The target is a DUF3081 domain-containing protein from Alteromonadales, or possibly one domain of it: MQRLFWSEHVMKNELDVKQGLTVFNQVLSKGELQEGKYQWQGLTAWHDIDGYTCYLQHNQVLVTLMFHGKYATDYPNDDAWHQFMKKIKLVAQETSV

The starting design is an 88-residue minibinder: NRLIEGMSPEEIYRRFESDEEFRRRFLRLAVRVMGEETYRRKVEKFARKVGLKEGGPSLLMALFAAKPEEMREFVLDLAEAALEAAAQ

A model of the two together, with the target as the first chain:
Amino acid sequence: MQRLFWSEHVMKNELDVKQGLTVFNQVLSKGELQEGKYQWQGLTAWHDIDGYTCYLQHNQVLVTLMFHGKYATDYPNDDAWHQFMKKIKLVAQETSV
Amino acid sequence: NRLIEGMSPEEIYRRFESDEEFRRRFLRLAVRVMGEETYRRKVEKFARKVGLKEGGPSLLMALFAAKPEEMREFVLDLAEAALEAAAQ
Repeated sequence: MQRLFWSEHVMKNELDVKQGLTVFNQVLSKGELQEGKYQWQGLTAWHDIDGYTCYLQHNQVLVTLMFHGKYATDYPNDDAWHQFMKKIKLVAQETSV
Repeated sequence: NRLIEGMSPEEIYRRFESDEEFRRRFLRLAVRVMGEETYRRKVEKFARKVGLKEGGPSLLMALFAAKPEEMREFVLDLAEAALEAAAQ
């Protein structure tokens, strides 16, 4: 299921785009480059050549981050999405220390 | 190059600020007409100006960090460069 959101409010089951972008940056900074994508702690991150559209992936979950708090998702089921959200929150909290 | 034909840098900035589709298309055009290296250097300079110390060169991260006037200055500079490159 693919959805487009912008986060005026972070709802239950919705991604905090700032948090997602923080994790994205950590994967780029700490990750190893493999076939044009950075890999770190089970996360994969890359962006288009313009640096504007940013992609963050965990297992079968793909998130596309955009300006103004918008994002798109592609995931197979709610369990996969919940695991992605937990992973992002965990990694973001660890890097903020 | 038809996207920005007849536009001023100010018109490009206004569209960039408010129109997601124009923003995406304009950035892609900018890469094409000025080249990846020149484009990357501009993004890296912008990222440093807005305080991104380690900066993977993600423009999106720099846009999130920028104050409105910093974003405006970047987009105007990029628009001027893109218009100049497209005219060649």

The site on the target combines a helical face (Lys18, Leu21, Phe24, Asn25, Leu28), strand residues (His47, Cys54, Leu65, Met66, Phe67) and loop residues (Asp48 through Thr53, plus His68). The binder meets it mainly with its second and fourth helices.

Every structure and outcome here is a computer prediction, with no lab measurement behind it. Each round makes swaps in the binder and compares the result with the baseline, the best design so far.

## Round 1: Positions 23, 58 and 63

What happens with Arg23Tyr/Ser58Tyr/Leu63Ala? The trio is predicted to weaken binding severely. In the baseline, Arg23 on the second helix hydrogen-bonds to the target's Tyr52 and His68, Leu63 on the fourth rests against its Tyr52 and Phe67, and Ser58 in a loop only grazes the surface. The variant has no reliable placement on the target, and the blame can't be divided among the swaps.

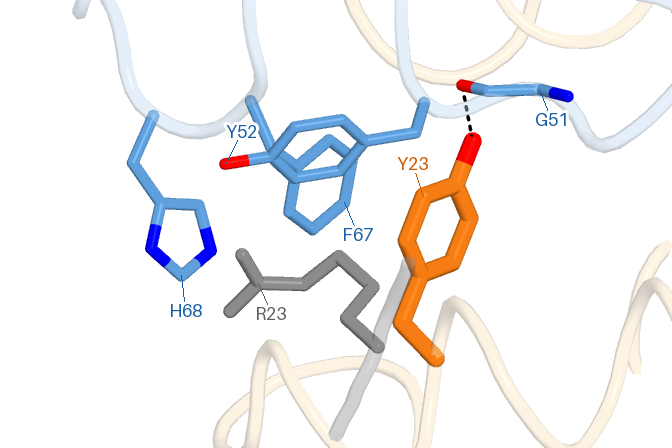
Arg23Tyr near the target's Tyr52, Phe67 and His68, with the old side chain in gray, the new one in orange and target residues in blue. Dashes in these pictures mark polar contacts in a single prediction; the text follows the consensus of the predictions, so the two can differ.

## Round 2: Glutamate at 59

Can the fourth helix take Leu59Glu? The swap is a large predicted loss. Leu59 lies against the target's Gly51 and Tyr52 and shares a backbone hydrogen bond with Gly51. With glutamate, no convincing complex emerges. A negative charge probably sits badly in this close packing, near the target's acidic Asp50.

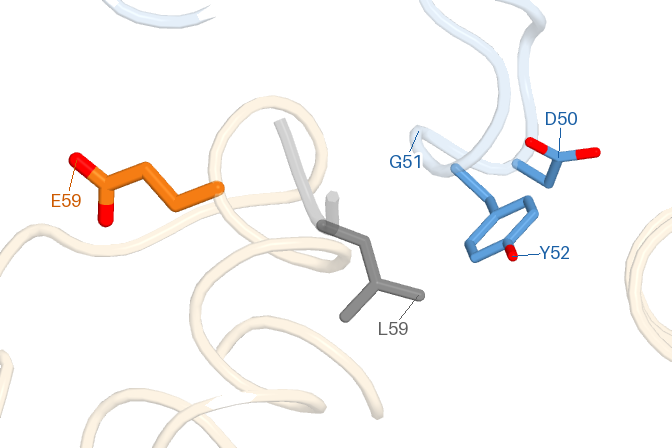
Leu59Glu with the target's Asp50, Gly51 and Tyr52.

## Round 3: Proline at 58

What about Ser58Pro, just ahead of the fourth helix? It is predicted to boost binding and becomes the baseline. Where serine merely brushed the target, proline settles against its Leu28, His47, Gly51 and Cys54, and the binder's Met61 now reaches the target's Asn25. The compact, nonpolar ring seems to fill the space well, and it may also stiffen the loop.

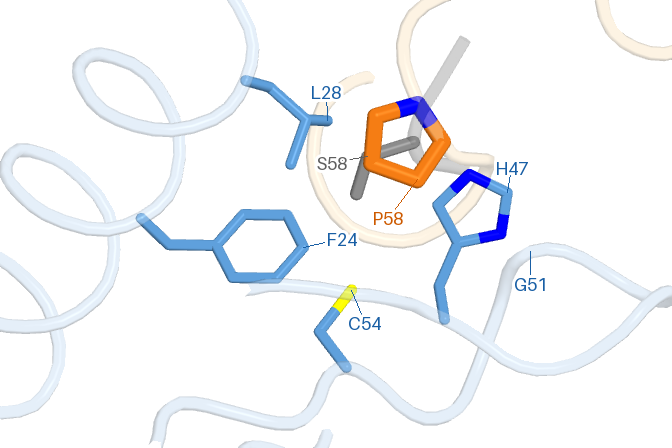
Ser58Pro among the target's Phe24, Leu28, His47, Gly51 and Cys54.

## Round 4: Methionine at 54

Does Glu54Met, earlier in that loop, make a difference? Predicted binding is about the same, so the baseline stays. Glutamate has no lasting contact, while methionine leans on the target's Asn25. A greasy side chain touching a polar one at the rim apparently adds little.

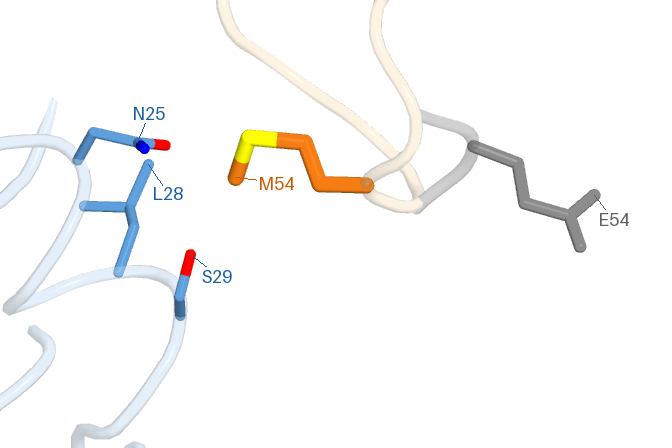
Glu54Met near the target's Asn25, Leu28 and Ser29.

## Round 5: Tyrosine at 60

How does Leu60Tyr fare on the fourth helix? It underperforms in silico. Leu60 nestles among the target's Tyr52, Cys54, Leu65, Met66 and Phe67, with a backbone hydrogen bond to Gly51. Tyrosine keeps most of this, touches the target's Leu21 and hydrogen-bonds to the backbone of its Met66, but loses Phe67.

Elsewhere, the binder's Glu17 and Arg23 let go of the target's His68, and Phe64 slips off its Phe67. The larger ring may be pushing that edge of the interface apart.

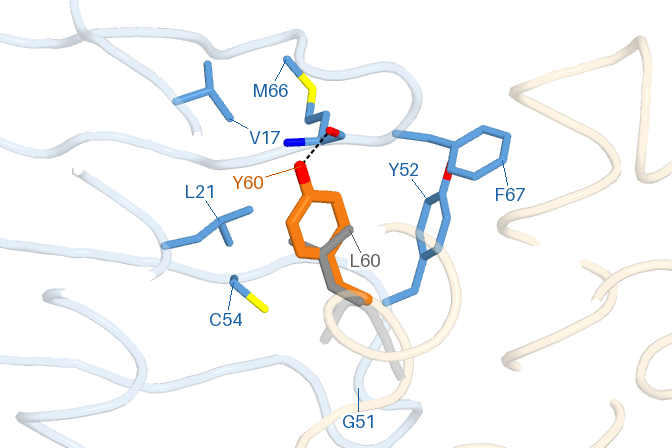
Leu60Tyr among the target's Leu21, Tyr52, Cys54, Met66 and Phe67.

## Round 6: Aspartate at 64

What does Phe64Asp do, one helical turn further along? It is predicted to strengthen binding and is carried forward. Phenylalanine lies against the target's Leu21 and Phe67. Aspartate gives up Phe67, stays in touch with Leu21 and forms a salt bridge with the target's Lys18. With a lysine in reach, a complementary charge seems to be worth more here than an aromatic ring.

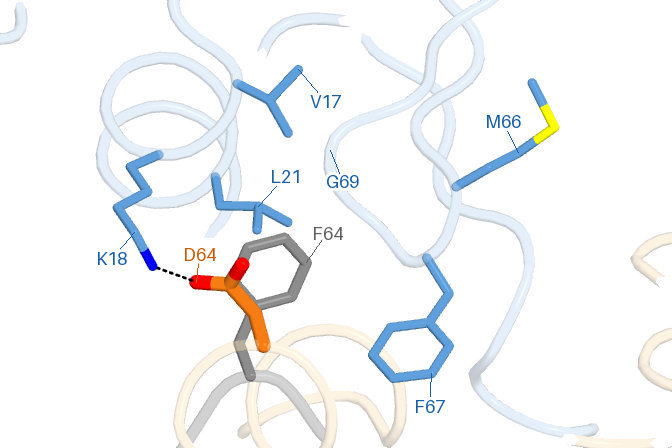
Phe64Asp with the target's Lys18, Leu21 and Phe67.

## Round 7: Positions 17, 24 and 60

How does Glu17Asp/Arg24Gln/Leu60Arg compare? It underperforms badly in silico. Asp17 preserves the backbone hydrogen bond to the target's His68, and Gln24 touches its Tyr52 as arginine did. Arg60 bonds to the target's Met66 backbone but loses leucine's packing with Leu65 and Met66, while the binder's Pro58 leaves the target's Phe24 and Cys54. A charge in the hydrophobic pocket is the likeliest culprit, though it isn't tested alone.

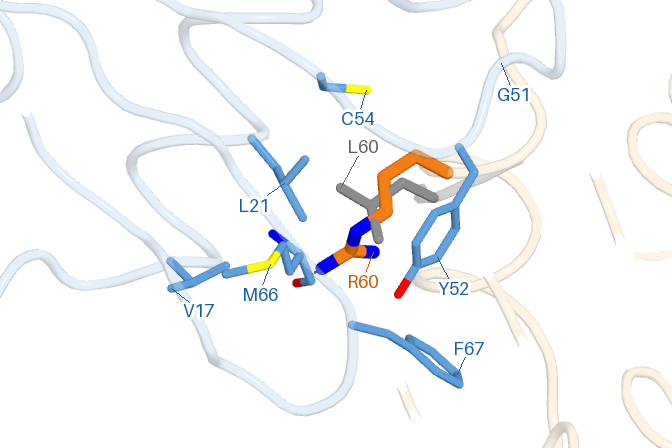
Leu60Arg among the target's Leu21, Tyr52, Cys54, Met66 and Phe67.

## Round 8: Glycine at 57

Does Pro57Gly matter in the loop? Predicted binding hardly moves, and the swap is set aside. Proline only skims the target's Asn25, and glycine makes no persistent contact, although the binder's Met61 picks up the target's Leu21. This proline appears far less important than its neighbor at 58.

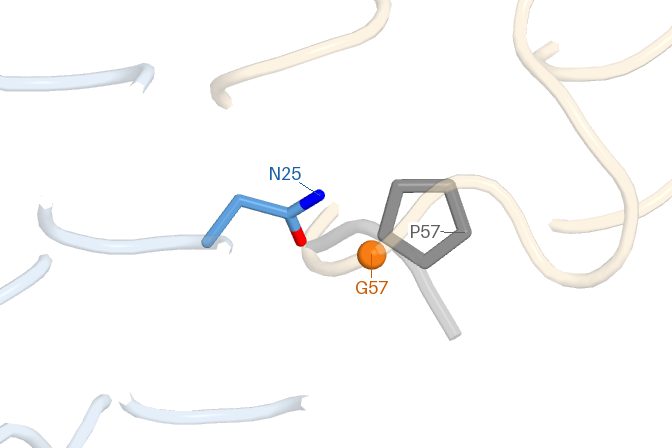
Pro57Gly near the target's Asn25.

## Round 9: Positions 39, 58 and 60

What comes of Tyr39Ala/Pro58Arg/Leu60Lys? The result is a steep predicted loss, with no trustworthy bound arrangement. Tyr39, on the third helix, normally touches the target's Asp50 and hydrogen-bonds to its backbone, which an alanine side chain cannot do. The other swaps replace well-packed nonpolar residues with long, charged ones. Any of these changes could contribute.

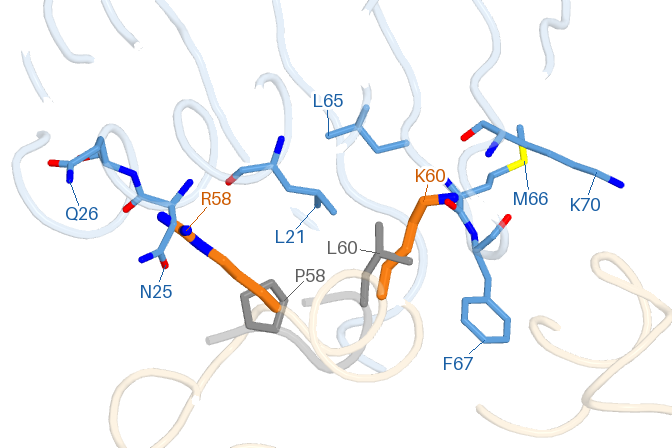
Leu60Lys and Pro58Arg, laid onto the earlier design's pose, with the target's Leu21, Asn25, Leu65, Met66 and Phe67.

## Round 10: Positions 57, 58 and 60

And Pro57Tyr/Pro58Gln/Leu60Arg? Together they are predicted to diminish binding sharply. Tyr57 finds new contacts with the target's His47, Asp50 and Gly51, but Gln58 holds none of proline's. Arg60 bonds to the target's backbone at Leu65 and Met66 while losing its Tyr52. The binder's Glu17, Arg23 and Leu59 also lose hydrogen bonds, suggesting that the new contacts come at the cost of the overall fit.

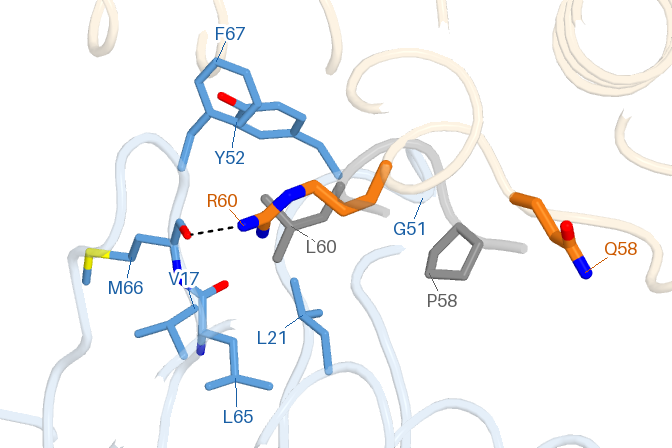
Leu60Arg and Pro58Gln with the target's Leu21, Gly51, Tyr52, Leu65, Met66 and Phe67.

## Round 11: Positions 27, 59 and 63

Where does Leu27Phe/Leu59Ile/Leu63Asn land? It is level with the baseline in silico and isn't kept. On the second helix, Phe27 retains the target's Asp50 and Tyr52 and adds Phe67. Ile59 also reaches the target's Phe67 but lacks the backbone bond to Gly51, and Asn63 keeps Phe67 while losing Tyr52. The binder's Glu20 trades the target's Tyr52 for a salt bridge with its Lys70. These shifts may simply cancel out.

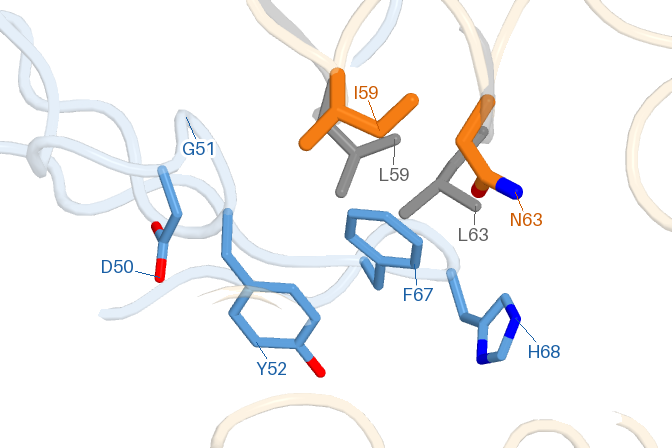
Leu59Ile and Leu63Asn with the target's Gly51, Tyr52 and Phe67.

## Round 12: Positions 28, 36 and 61

Does Arg28Lys/Glu36Arg/Met61Gln shift the balance? There is no clear predicted change, and the baseline holds. Lys28 maintains arginine's salt bridges with the target's Asp48 and Asp50, so either positive side chain seems to serve. Arg36 touches the target's Ile49 as glutamate did, and Gln61 turns methionine's contact with its Asn25 into a hydrogen bond.

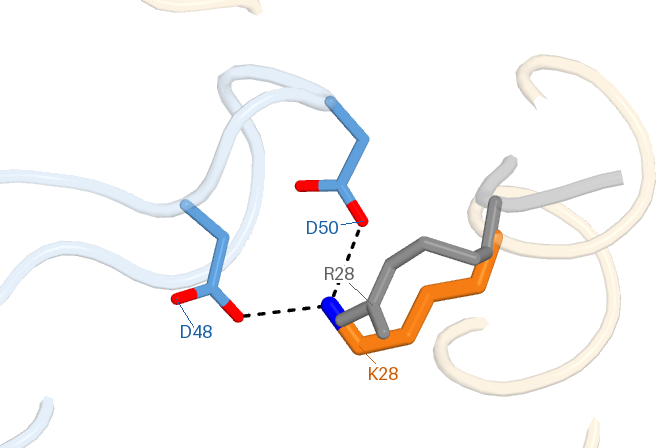
Arg28Lys facing the target's Asp48 and Asp50.

## Round 13: Glutamine at 17

What is the effect of Glu17Gln on the first helix? In silico it is a draw, so glutamate stays. The backbone hydrogen bond to the target's His68 fades to a glancing touch, which suggests that this peripheral link carries little weight.

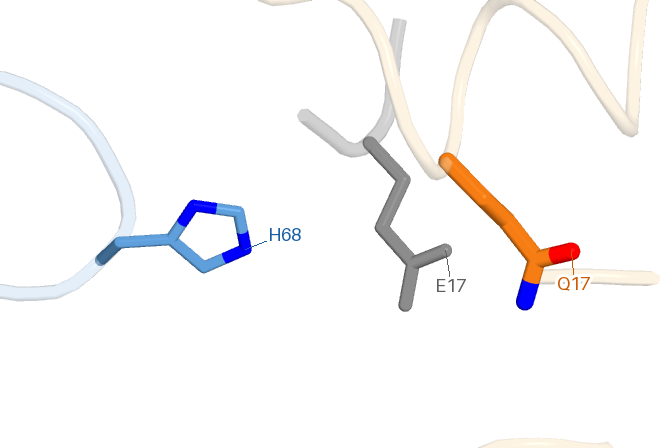
Glu17Gln beside the target's His68.

## Round 14: Positions 31, 58 and 60

How about Val31Ile/Pro58Leu/Leu60Thr? This set is predicted to weaken binding greatly. Ile31 covers the target's Ile49 and Asp50 just as valine did, but Leu58 loses proline's packing and only brushes the target's Gly51. Thr60 adds hydrogen bonds to the target's backbone yet no longer reaches its Cys54, Leu65, Met66 or Phe67. Lost packing at 58 and 60 is the probable cause, though their shares can't be separated.

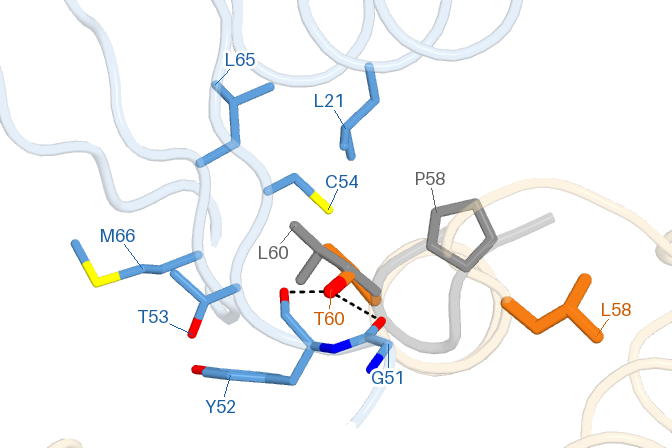
Leu60Thr and Pro58Leu with the target's Leu21, Gly51, Tyr52, Cys54, Leu65 and Met66.

## Round 15: Glutamate at 27

Can the second helix accommodate Leu27Glu? The swap brings a large predicted loss. Leucine spans the target's Asp50 and Tyr52, whereas glutamate touches only Asp50. That plausibly replaces useful cover for an aromatic ring with repulsion between like charges.

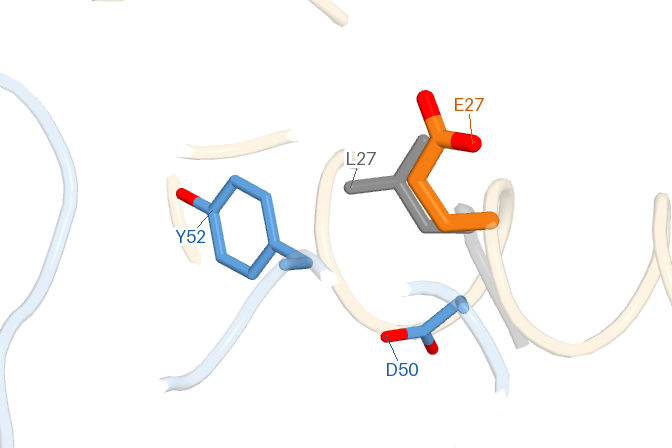
Leu27Glu with the target's Asp50 and Tyr52.

## Round 16: Glycine at 59

What happens with Leu59Gly? It is predicted to diminish binding heavily. The backbone hydrogen bond to the target's Gly51 survives, but the packing against that residue disappears, as do the binder's links from Asp64 to the target's Lys18 and from Glu17 to its His68. The backbone bond alone seems insufficient, and glycine's flexibility may loosen the start of the helix.

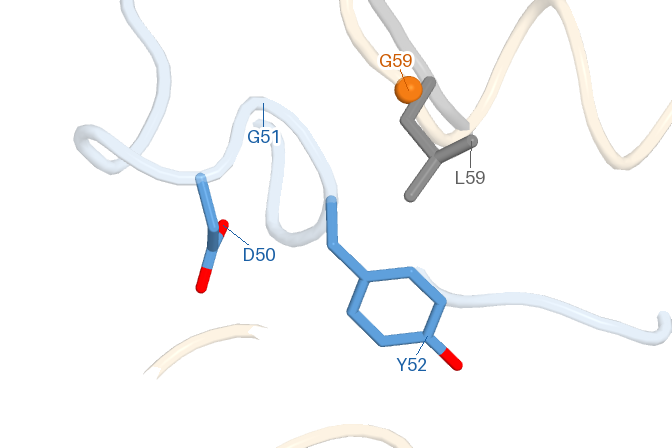
Leu59Gly with the target's Asp50, Gly51 and Tyr52.

## Round 17: Positions 39, 59 and 60

How does Tyr39Lys/Leu59Tyr/Leu60Glu perform? It underperforms by a wide margin in silico, and no dependable complex is found. The swaps remove the tyrosine that holds the target's Asp50, enlarge the residue over its Gly51 and put an acid where leucine filled the pocket. Burying that charge could well be costly, but no single swap is isolated.

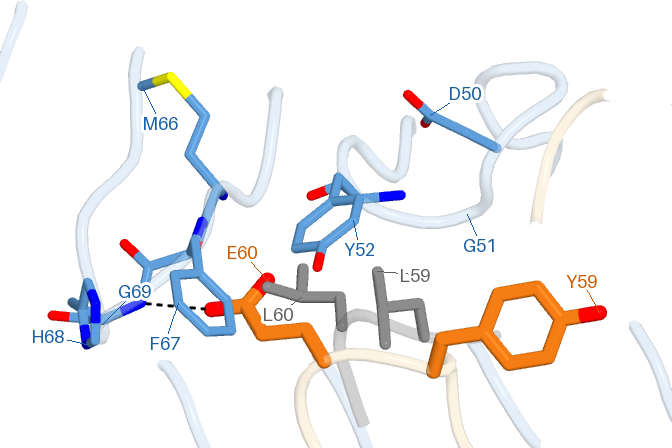
Leu60Glu and Leu59Tyr with the target's Asp50, Gly51, Tyr52, Met66 and Phe67.

## Round 18: Phenylalanine at 59

What does Leu59Phe do? Predicted binding is essentially unchanged, and leucine remains. Phenylalanine keeps both the backbone bond and the packing with the target's Gly51, and also touches its Tyr52. Set beside glutamate and glycine, this suggests that the position needs nonpolar bulk, with some freedom in shape.

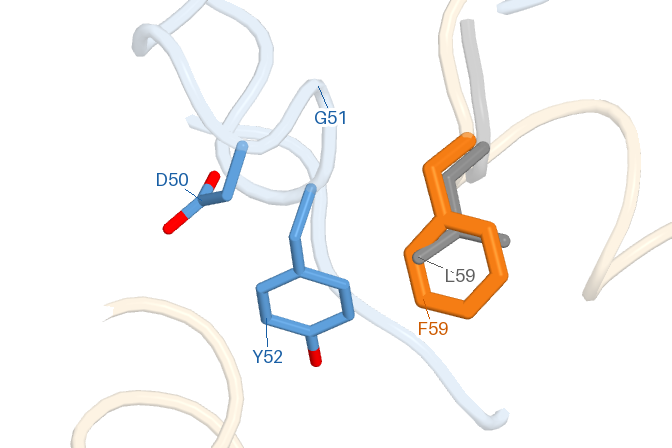
Leu59Phe with the target's Asp50, Gly51 and Tyr52.

## Round 19: Positions 18, 61 and 71

What comes of Ser18Glu/Met61Ser/Met71Ile? The combination outperforms the baseline in silico and replaces it. Ser61 hydrogen-bonds to the target's Asn25, where methionine only rested. Ile71, on the fifth helix, inherits methionine's contact with the target's Phe67, and binder position 18 has no stable contact before or after.

The new hydrogen bond is a tempting explanation, but Gln61 made one too in a combination with no predicted gain. The contacts don't settle which swap matters.

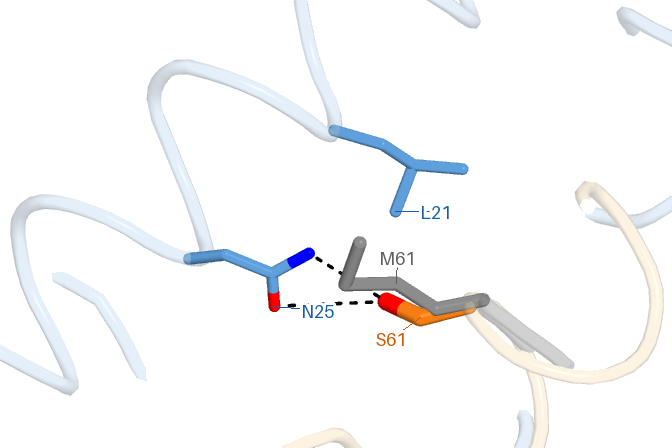
Met61Ser with the target's Leu21 and Asn25.

## What this target wants

The best design overall carries Ser18Glu/Ser58Pro/Met61Ser/Phe64Asp/Met71Ile. It far outperforms the starting design in silico, and its interface is predicted with confidence.

Its sequence is: NRLIEGMSPEEIYRRFEEDEEFRRRFLRLAVRVMGEETYRRKVEKFARKVGLKEGGPPLLSALDAAKPEEIREFVLDLAEAALEAAAQ

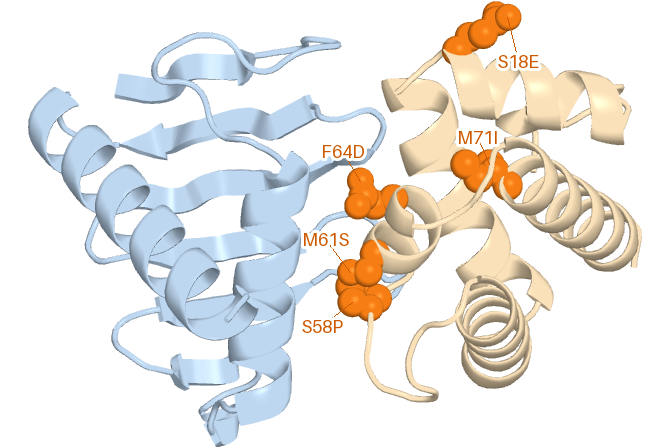
The whole final complex, with the target in pale blue, the binder in pale orange and side chains that differ from the start as orange spheres.

The predictions favor a nonpolar core at binder positions 58 to 60. Proline suits 58, against the target's Phe24, His47, Gly51 and Cys54. Position 59 takes a sizable hydrophobic residue such as leucine or phenylalanine. Leucine is favored at 60, in the pocket lined by the target's Leu21, Tyr52, Cys54, Leu65, Met66 and Phe67. The backbones of both 59 and 60 hydrogen-bond to the target's Gly51.

Around that core, the predictions favor a hydrophobic residue at 27 over the target's Tyr52 and aspartate at 64 facing its Lys18. The best design also keeps a positive charge at 28 for the target's Asp48 and Asp50, places serine at 61 beside its Asn25, and retains Arg23 and Tyr39, though none of these is tested alone. Binder positions 17, 54 and 57 look more forgiving.

The predictions argue against glutamate at 27 or 59, glycine at 59 and tyrosine at 60. Every combination with a charged or small polar residue at 60 also fares poorly, even where it adds hydrogen bonds. In these models, polar and charged side chains do best around the rim, facing a matching partner, with the snug hydrophobic center left intact.